Editing a minibinder against a GntR family regulator

The target, a GntR family transcriptional regulator from Actinomycetes: MRGPAPHPTASQTDVVIDGIKAMILSGELGPGSRLPVEKDLAARLGVSRGPLREGVRALVLLGVLGTRRGDGTYVTSLDPARLFEPVGFLADLPGRDDAVHLARVRRVLEVEGVGRAAVEIDDATLRELRTLLDSVDALLDEPDHDLTAVIDADLRFHAVVHRASGNPVLAGLLDSLAGSTARARLWRAIREDGAVRVAQAEHRAILAALEAHDADRARVHMAAHLMGVEEYAATLL

The starting binder, 80 residues long: GLPPQKIRQLRNAARVIPKIAAQIRAKIIRLRANLESGNDDSDVQLENRELTHEILADTAFLRMQIREYEEGMREYRARQ

Folding the sequences together gives this model.
Amino acid sequence: MRGPAPHPTASQTDVVIDGIKAMILSGELGPGSRLPVEKDLAARLGVSRGPLREGVRALVLLGVLGTRRGDGTYVTSLDPARLFEPVGFLADLPGRDDAVHLARVRRVLEVEGVGRAAVEIDDATLRELRTLLDSVDALLDEPDHDLTAVIDADLRFHAVVHRASGNPVLAGLLDSLAGSTARARLWRAIREDGAVRVAQAEHRAILAALEAHDADRARVHMAAHLMGVEEYAATLL
Amino acid sequence: GLPPQKIRQLRNAARVIPKIAAQIRAKIIRLRANLESGNDDSDVQLENRELTHEILADTAFLRMQIREYEEGMREYRARQ
Repeated sequence: MRGPAPHPTASQTDVVIDGIKAMILSGELGPGSRLPVEKDLAARLGVSRGPLREGVRALVLLGVLGTRRGDGTYVTSLDPARLFEPVGFLADLPGRDDAVHLARVRRVLEVEGVGRAAVEIDDATLRELRTLLDSVDALLDEPDHDLTAVIDADLRFHAVVHRASGNPVLAGLLDSLAGSTARARLWRAIREDGAVRVAQAEHRAILAALEAHDADRARVHMAAHLMGVEEYAATLL
Repeated sequence: GLPPQKIRQLRNAARVIPKIAAQIRAKIIRLRANLESGNDDSDVQLENRELTHEILADTAFLRMQIREYEEGMREYRARQ
């Protein structure tokens, strides 16, 4: 009597994932490409449709593939920001030590980003930053100024600077930390009298360095600004 | 009475707390609208995960602000 044949030990889901990655790496599929229809892709990869769907779903969760009504399954833009969503979870996990460590990593990235922005930044972006800081001055002139609007402008200032760095991986990683950054800065603004005015002066110094295309001065001003924020973030415990 | 810096902290908190609450409410409304639409596009699913994460983190932050505000107000009233 014949016993059942051994089944392959390799995961068919892994075959699907590796196969689709290979099609992307070879250039057969690029950003925006639709995947072959499910039946044809399963046949091509030598897998059944169940494991195919599992592998595709895993790549959708990772942000490599996307799904949309009318478009089926496609390769995404592969935007780095989609890859860093779990970093946002990390920033909000319990443990004050992790929050301080993430703030220090953020400082390293922001100092690098502003240095590159000083070299690359164009006049239109400089005007945008100046307009933004002028709007903050107008907010701060009000006796009961809106602290949430001031912090929103703070985050916008930093986001514009980091997009100007020309490094979308750096900008995407910093964007993943925006929520935790906003909460920390708002906490400081509520408790430390004058903190938002100090930050505004620090932003003006950064902008001046960017206008001069002075990468070294931009790095120094950004580092000093962020170290002040980090010191206060540690008191959130 | 409380030091003037503490009074300013209480005033700042009183103005900020409703704005944080409004921001959370707007995210809940957006999340609910996405879920009720039946739209299961992967971009919408990613947005829903981000909204859920932000709502939870913002709510924890808001509760801490409310607790500190209420404690400060009890101290203020006790010294009147």

The binder meets the target mainly through two helices. The first lies against the target's Leu147, Leu186 and Ile190, with Asp146, Arg191 and Asp193 nearby. The second runs from a target strand at Gly66 and Thr67, past Arg82, Phe89 and Asp92, to Arg183 and Trp187. All structures and binding outcomes here are computed, not measured.

Round 1. What do L46F and M64F do together in the second helix, where Leu46 touches the target's Arg82 and Glu85, and Met64 its Trp187? Prediction: The variant ranks better than the start, and both edits are kept. Each phenylalanine retains the old partners. Flat rings may fit well against arginine and tryptophan, but neither edit can be credited alone.

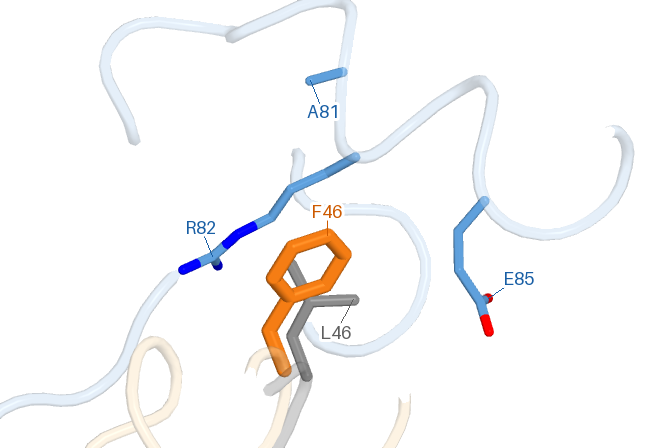
L46F beside the target's Ala81, Arg82 and Glu85, with the old side chain gray, the new one orange and target residues blue. In every panel, a dashed line is a polar contact in that particular model; only those that persist from model to model count as bonds in the text.

Round 2. What if A57K replaces the second-helix alanine that rests against the target's Asp92? Prediction: By the model, binding is far less likely than for the best design so far. Lys57 touches the target's Asp92 and Arg183 without forming a salt bridge. A long, positive side chain probably crowds this spot and repels the arginine.

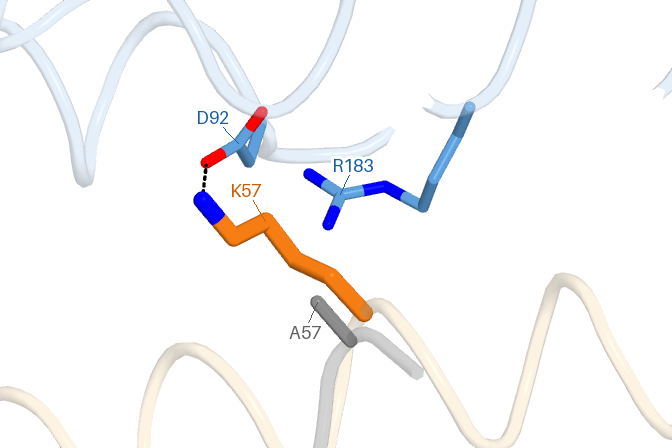
A57K with the target's Asp92 and Arg183.

Round 3. Asp58, in the second helix, forms a salt bridge with the target's Arg183, so how does D58K fare? Prediction: It ranks far worse. The model cannot place this binder reliably, so its contacts are unknown. The likely cause is that an attractive pair has become two positive charges.

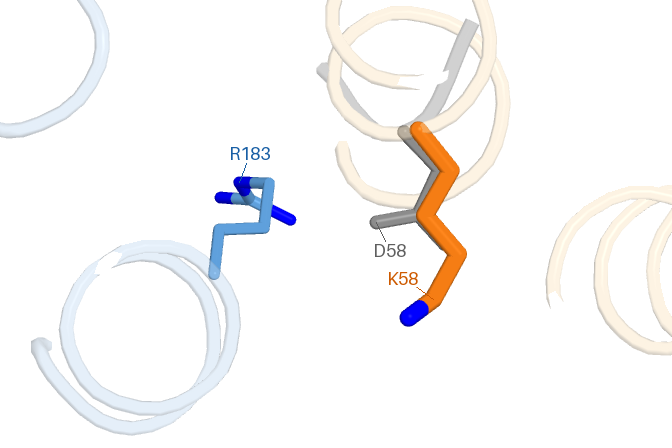
D58K laid onto the earlier design's pose, beside the target's Arg183.

Round 4. What follows from Q65Y, where the second helix's Gln65 lies against the target's Trp187? Prediction: This variant ranks worse. Tyr65 touches the target's Trp187 and Ile190 and hydrogen-bonds to the backbone of its Arg183 and Trp187, while the binder's His53 leaves the target's Gly88. These contacts do not readily explain the drop.

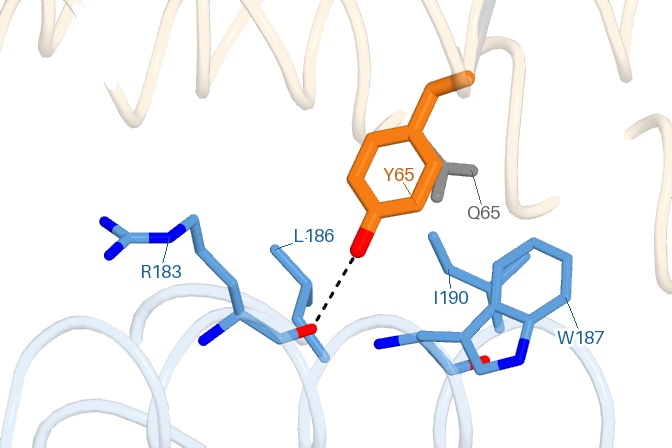
Q65Y among the target's Arg183, Leu186, Trp187 and Ile190.

Round 5. Gln9, in the first helix, touches the target's Arg191 and hydrogen-bonds to its backbone. What does Q9W do? Prediction: The ranking hardly moves, and the edit is dropped. Trp9 lies against the target's Ile190 and Arg191, and that added surface may offset the missing hydrogen bond.

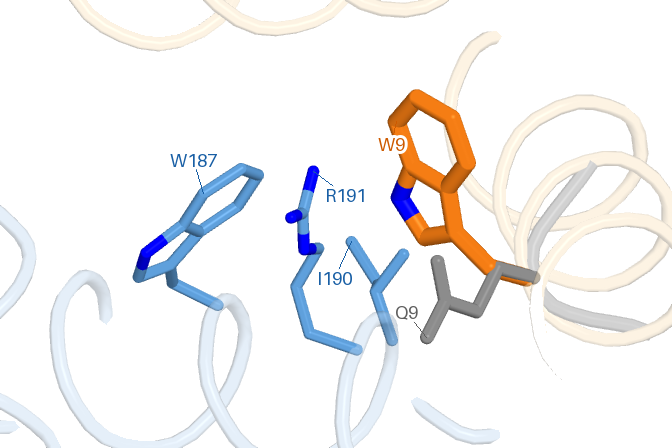
Q9W near the target's Trp187, Ile190 and Arg191.

Round 6. What about D58R with F61M, given that Asp58 pairs with the target's Arg183, and Phe61, one turn along, covers its Arg183, Leu186 and Trp187? Prediction: The pair ranks far worse, and no dependable bound arrangement emerges. Charge reversal at position 58 could be enough, as round 3 suggests, so the methionine's effect is unknown.

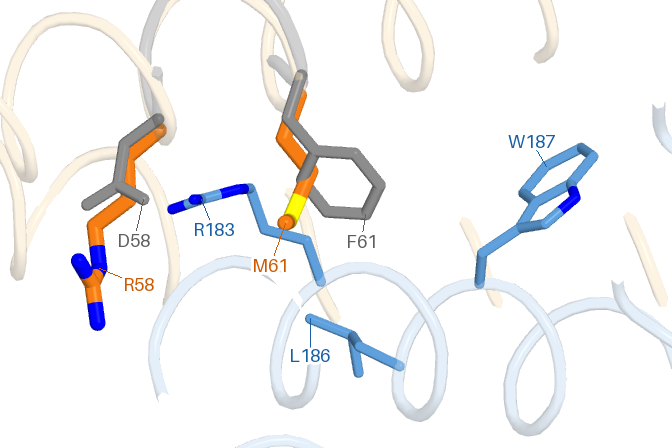
D58R and F61M laid onto the earlier design's pose, with the target's Arg183, Leu186 and Trp187.

Round 7. The second helix's His53 touches the target's Gly88 and Phe89 and hydrogen-bonds to its Asp92. How does H53R compare? Prediction: It is about as likely to bind, by the model, and histidine stays. Arg53 keeps those neighbours, bonds to the Gly88 backbone and forms a salt bridge with Asp92. The binder's Arg49 also pairs with the target's Glu85. Such pairs may barely repay the cost of shedding water.

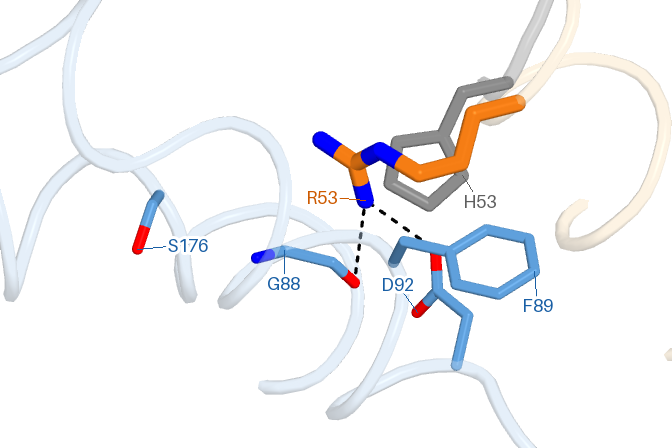
H53R with the target's Gly88, Phe89, Asp92 and Ser176.

Round 8. What does E68H change, where the second helix's Glu68 touches the target's Trp187 and pairs with its Arg191? Prediction: The variant ranks about level and is set aside. His68 keeps the tryptophan contact without the salt bridge, suggesting that this bridge contributes little.

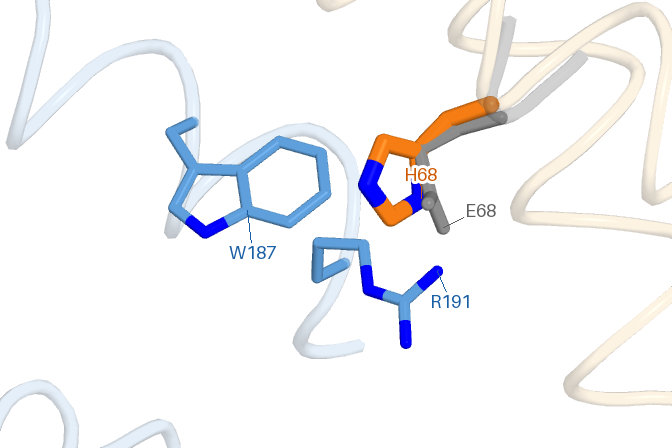
E68H beside the target's Trp187 and Arg191.

Round 9. What happens when F61E replaces the binder ring lying on the target's Arg183, Leu186 and Trp187? Prediction: The model rates binding far less likely and leaves the binder's placement uncertain. Despite the nearby arginine, this patch seems to need a broad nonpolar surface, which glutamate lacks.

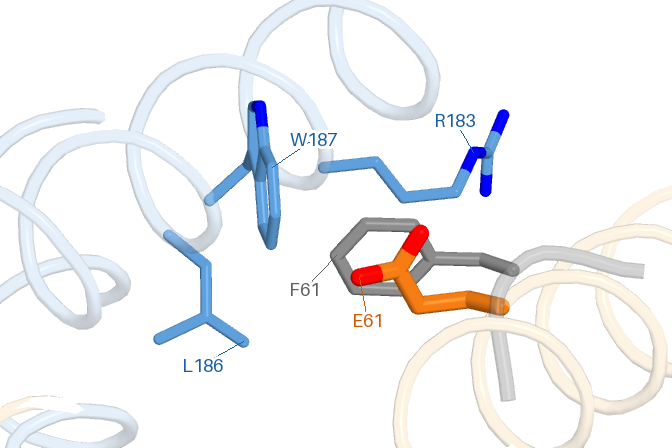
F61E laid onto the earlier design's pose, with the target's Arg183, Leu186 and Trp187.

Round 10. How does D58L fare, putting an uncharged residue where Asp58 pairs with the target's Arg183? Prediction: It ranks far worse, with no trustworthy placement. Leucine brings no positive charge, so repulsion alone cannot explain the results here. The salt bridge itself probably matters.

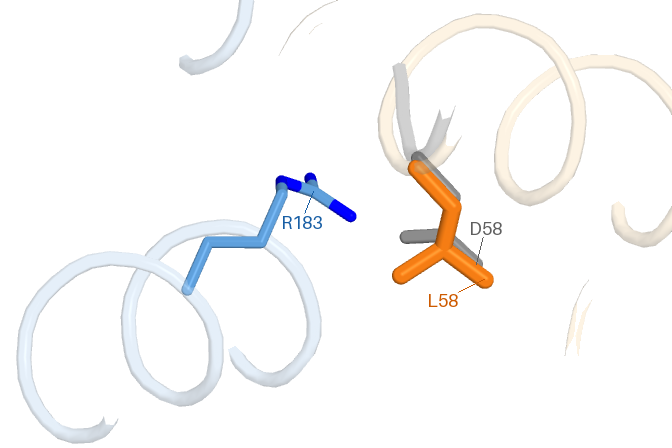
D58L laid onto the earlier design's pose, next to the target's Arg183.

Round 11. The first helix's Asn12 touches the target's Leu147 and Ile190 and hydrogen-bonds to the latter's backbone. What does N12F do? Prediction: Binding becomes far less likely, by the model. Phe12 touches only Leu147, and the binder's Arg8 no longer rests against the target's Asp193. The ring cannot make the backbone bond and may be too bulky.

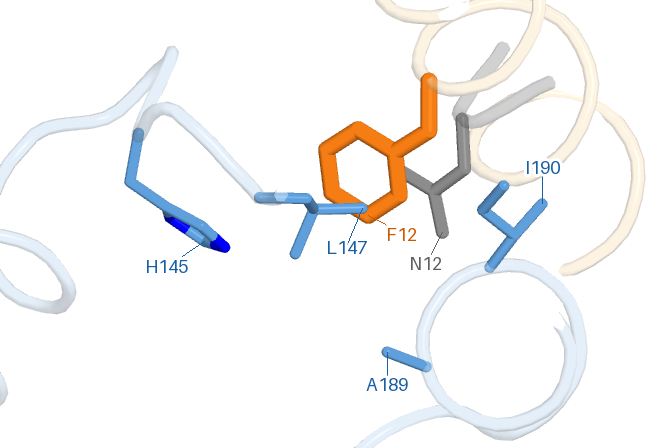
N12F among the target's His145, Leu147, Ala189 and Ile190.

Round 12. The first helix's Lys19 pairs with the target's Asp146 and touches its Thr148, while the binder's Glu68 meets the target's Trp187 and Arg191. What comes of K19L with E68D? Prediction: The ranking is essentially unchanged, and neither edit is kept. Leu19 retains both neighbours without the salt bridge, and Asp68 retains only the bridge to Arg191. Both positions look tolerant, though opposing effects could cancel.

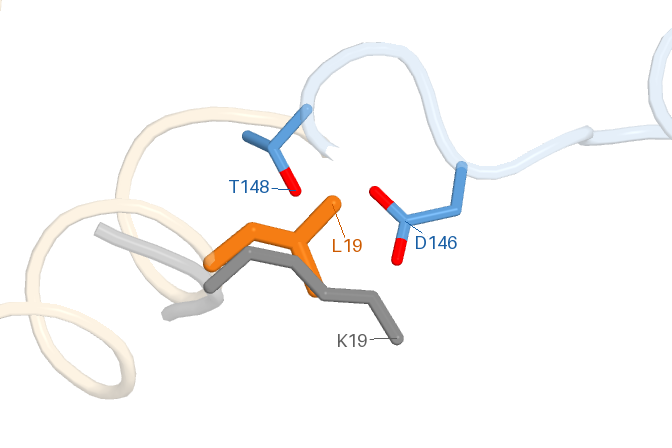
K19L beside the target's Asp146 and Thr148.

Round 13. What if A13Y enlarges a first-helix alanine that only grazes the target's Ile190? Prediction: The variant is more likely to bind, by the model, and becomes the best design so far. Tyr13 rests on the target's Ile190 and hydrogen-bonds to its Arg191, probably filling space that alanine leaves empty.

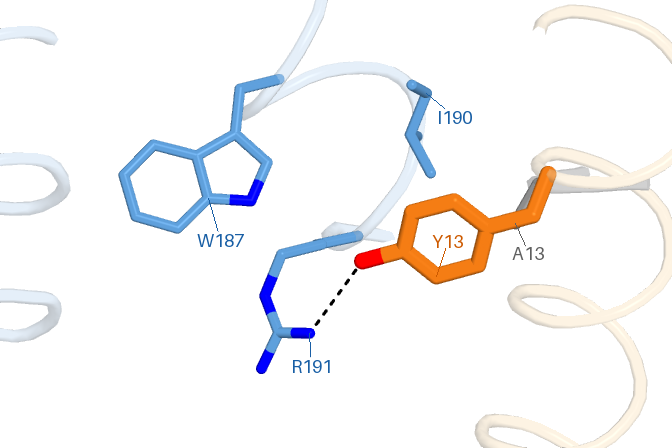
A13Y with the target's Trp187, Ile190 and Arg191.

Round 14. With the binder's Gln65 now just brushing the target's Trp187 and Ile190, what does Q65L do? Prediction: It ranks better and is carried forward. Leu65 settles against Ile190, although the binder's Tyr13 and Glu68 lose their polar bonds to the target's Arg191, and Phe46 leaves the target's Glu85. A compact nonpolar side chain may suit this spot better than glutamine or the larger tyrosine.

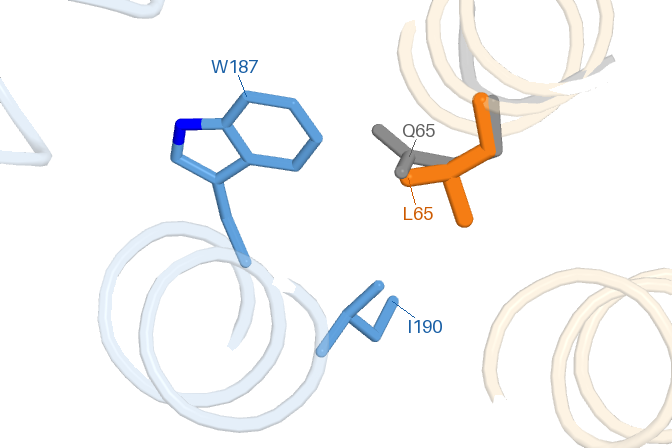
Q65L beside the target's Trp187 and Ile190.

Round 15. How do F61E and E68Y fare together, when Phe61 lies on the target's Arg183 and Trp187 and the binder's Glu68 has no consistent partner? Prediction: They rank far worse than the best design so far. Glu61 keeps both neighbours and hydrogen-bonds to Trp187, which Tyr68 also touches. However, the binder's Asp58 loses its salt bridge, and its Ile20 and Leu65 lose nonpolar contacts. Round 9 points to F61E as the likelier cause.

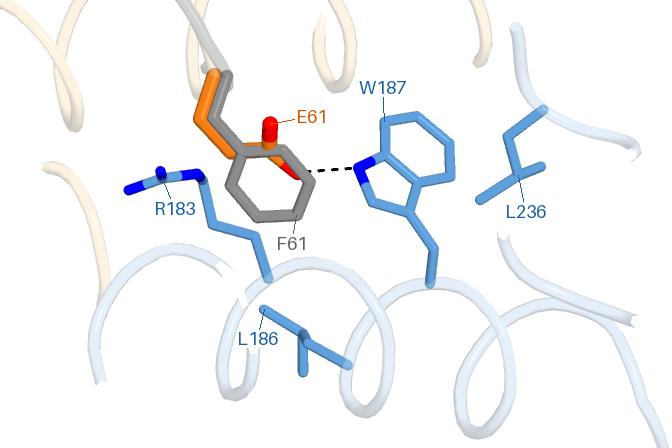
F61E among the target's Arg183, Leu186, Trp187 and Leu236.

Round 16. What does D43S do early in the second helix, where Asp43 forms a salt bridge with the target's Arg82? Prediction: The two designs rank about equally, so aspartate stays. Ser43 scarcely reaches the arginine, which suggests that this bridge is dispensable.

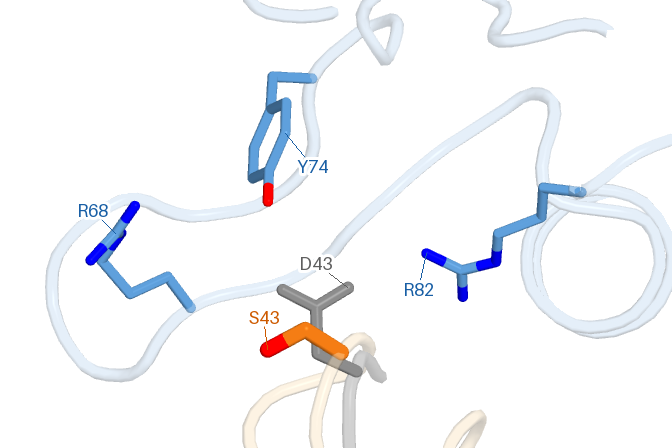
D43S near the target's Arg68, Tyr74 and Arg82.

The best design overall carries A13Y, L46F, M64F and Q65L, ranks far better than the start, and has a confidently predicted interface: GLPPQKIRQLRNYARVIPKIAAQIRAKIIRLRANLESGNDDSDVQFENRELTHEILADTAFLRFLIREYEEGMREYRARQ

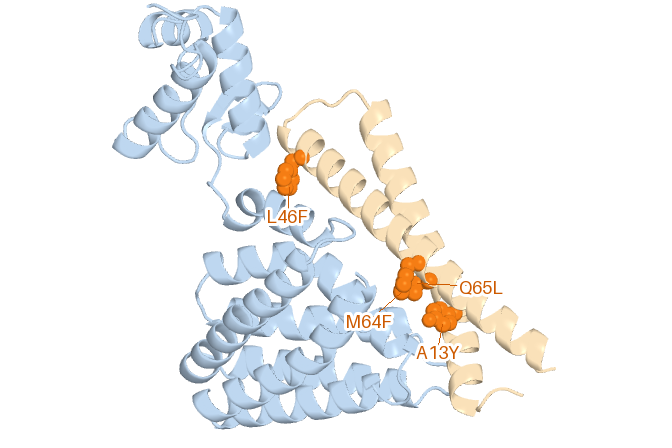
The whole final complex, with the target pale blue, the binder pale orange and side chains that differ from the start as orange spheres.

What does this target want from a binder? The predictions favor nonpolar cover over the target's Leu186, Trp187 and Ile190, with a few well-placed polar contacts. On the binder, that means aspartate at 58 to pair with the target's Arg183, phenylalanine at 61, and asparagine at 12 to bond with the target's backbone. Tyrosine at 13 and leucine at 65 extend the cover, and phenylalanines at 46 and 64 are favored as a pair.

The predictions argue against a positive residue or leucine at 58, glutamate at 61, lysine at 57, phenylalanine at 12 and tyrosine at 65. Binder positions 9, 19, 43, 53 and 68 tolerate the edits tried, and an extra hydrogen bond or salt bridge does not by itself improve predicted binding.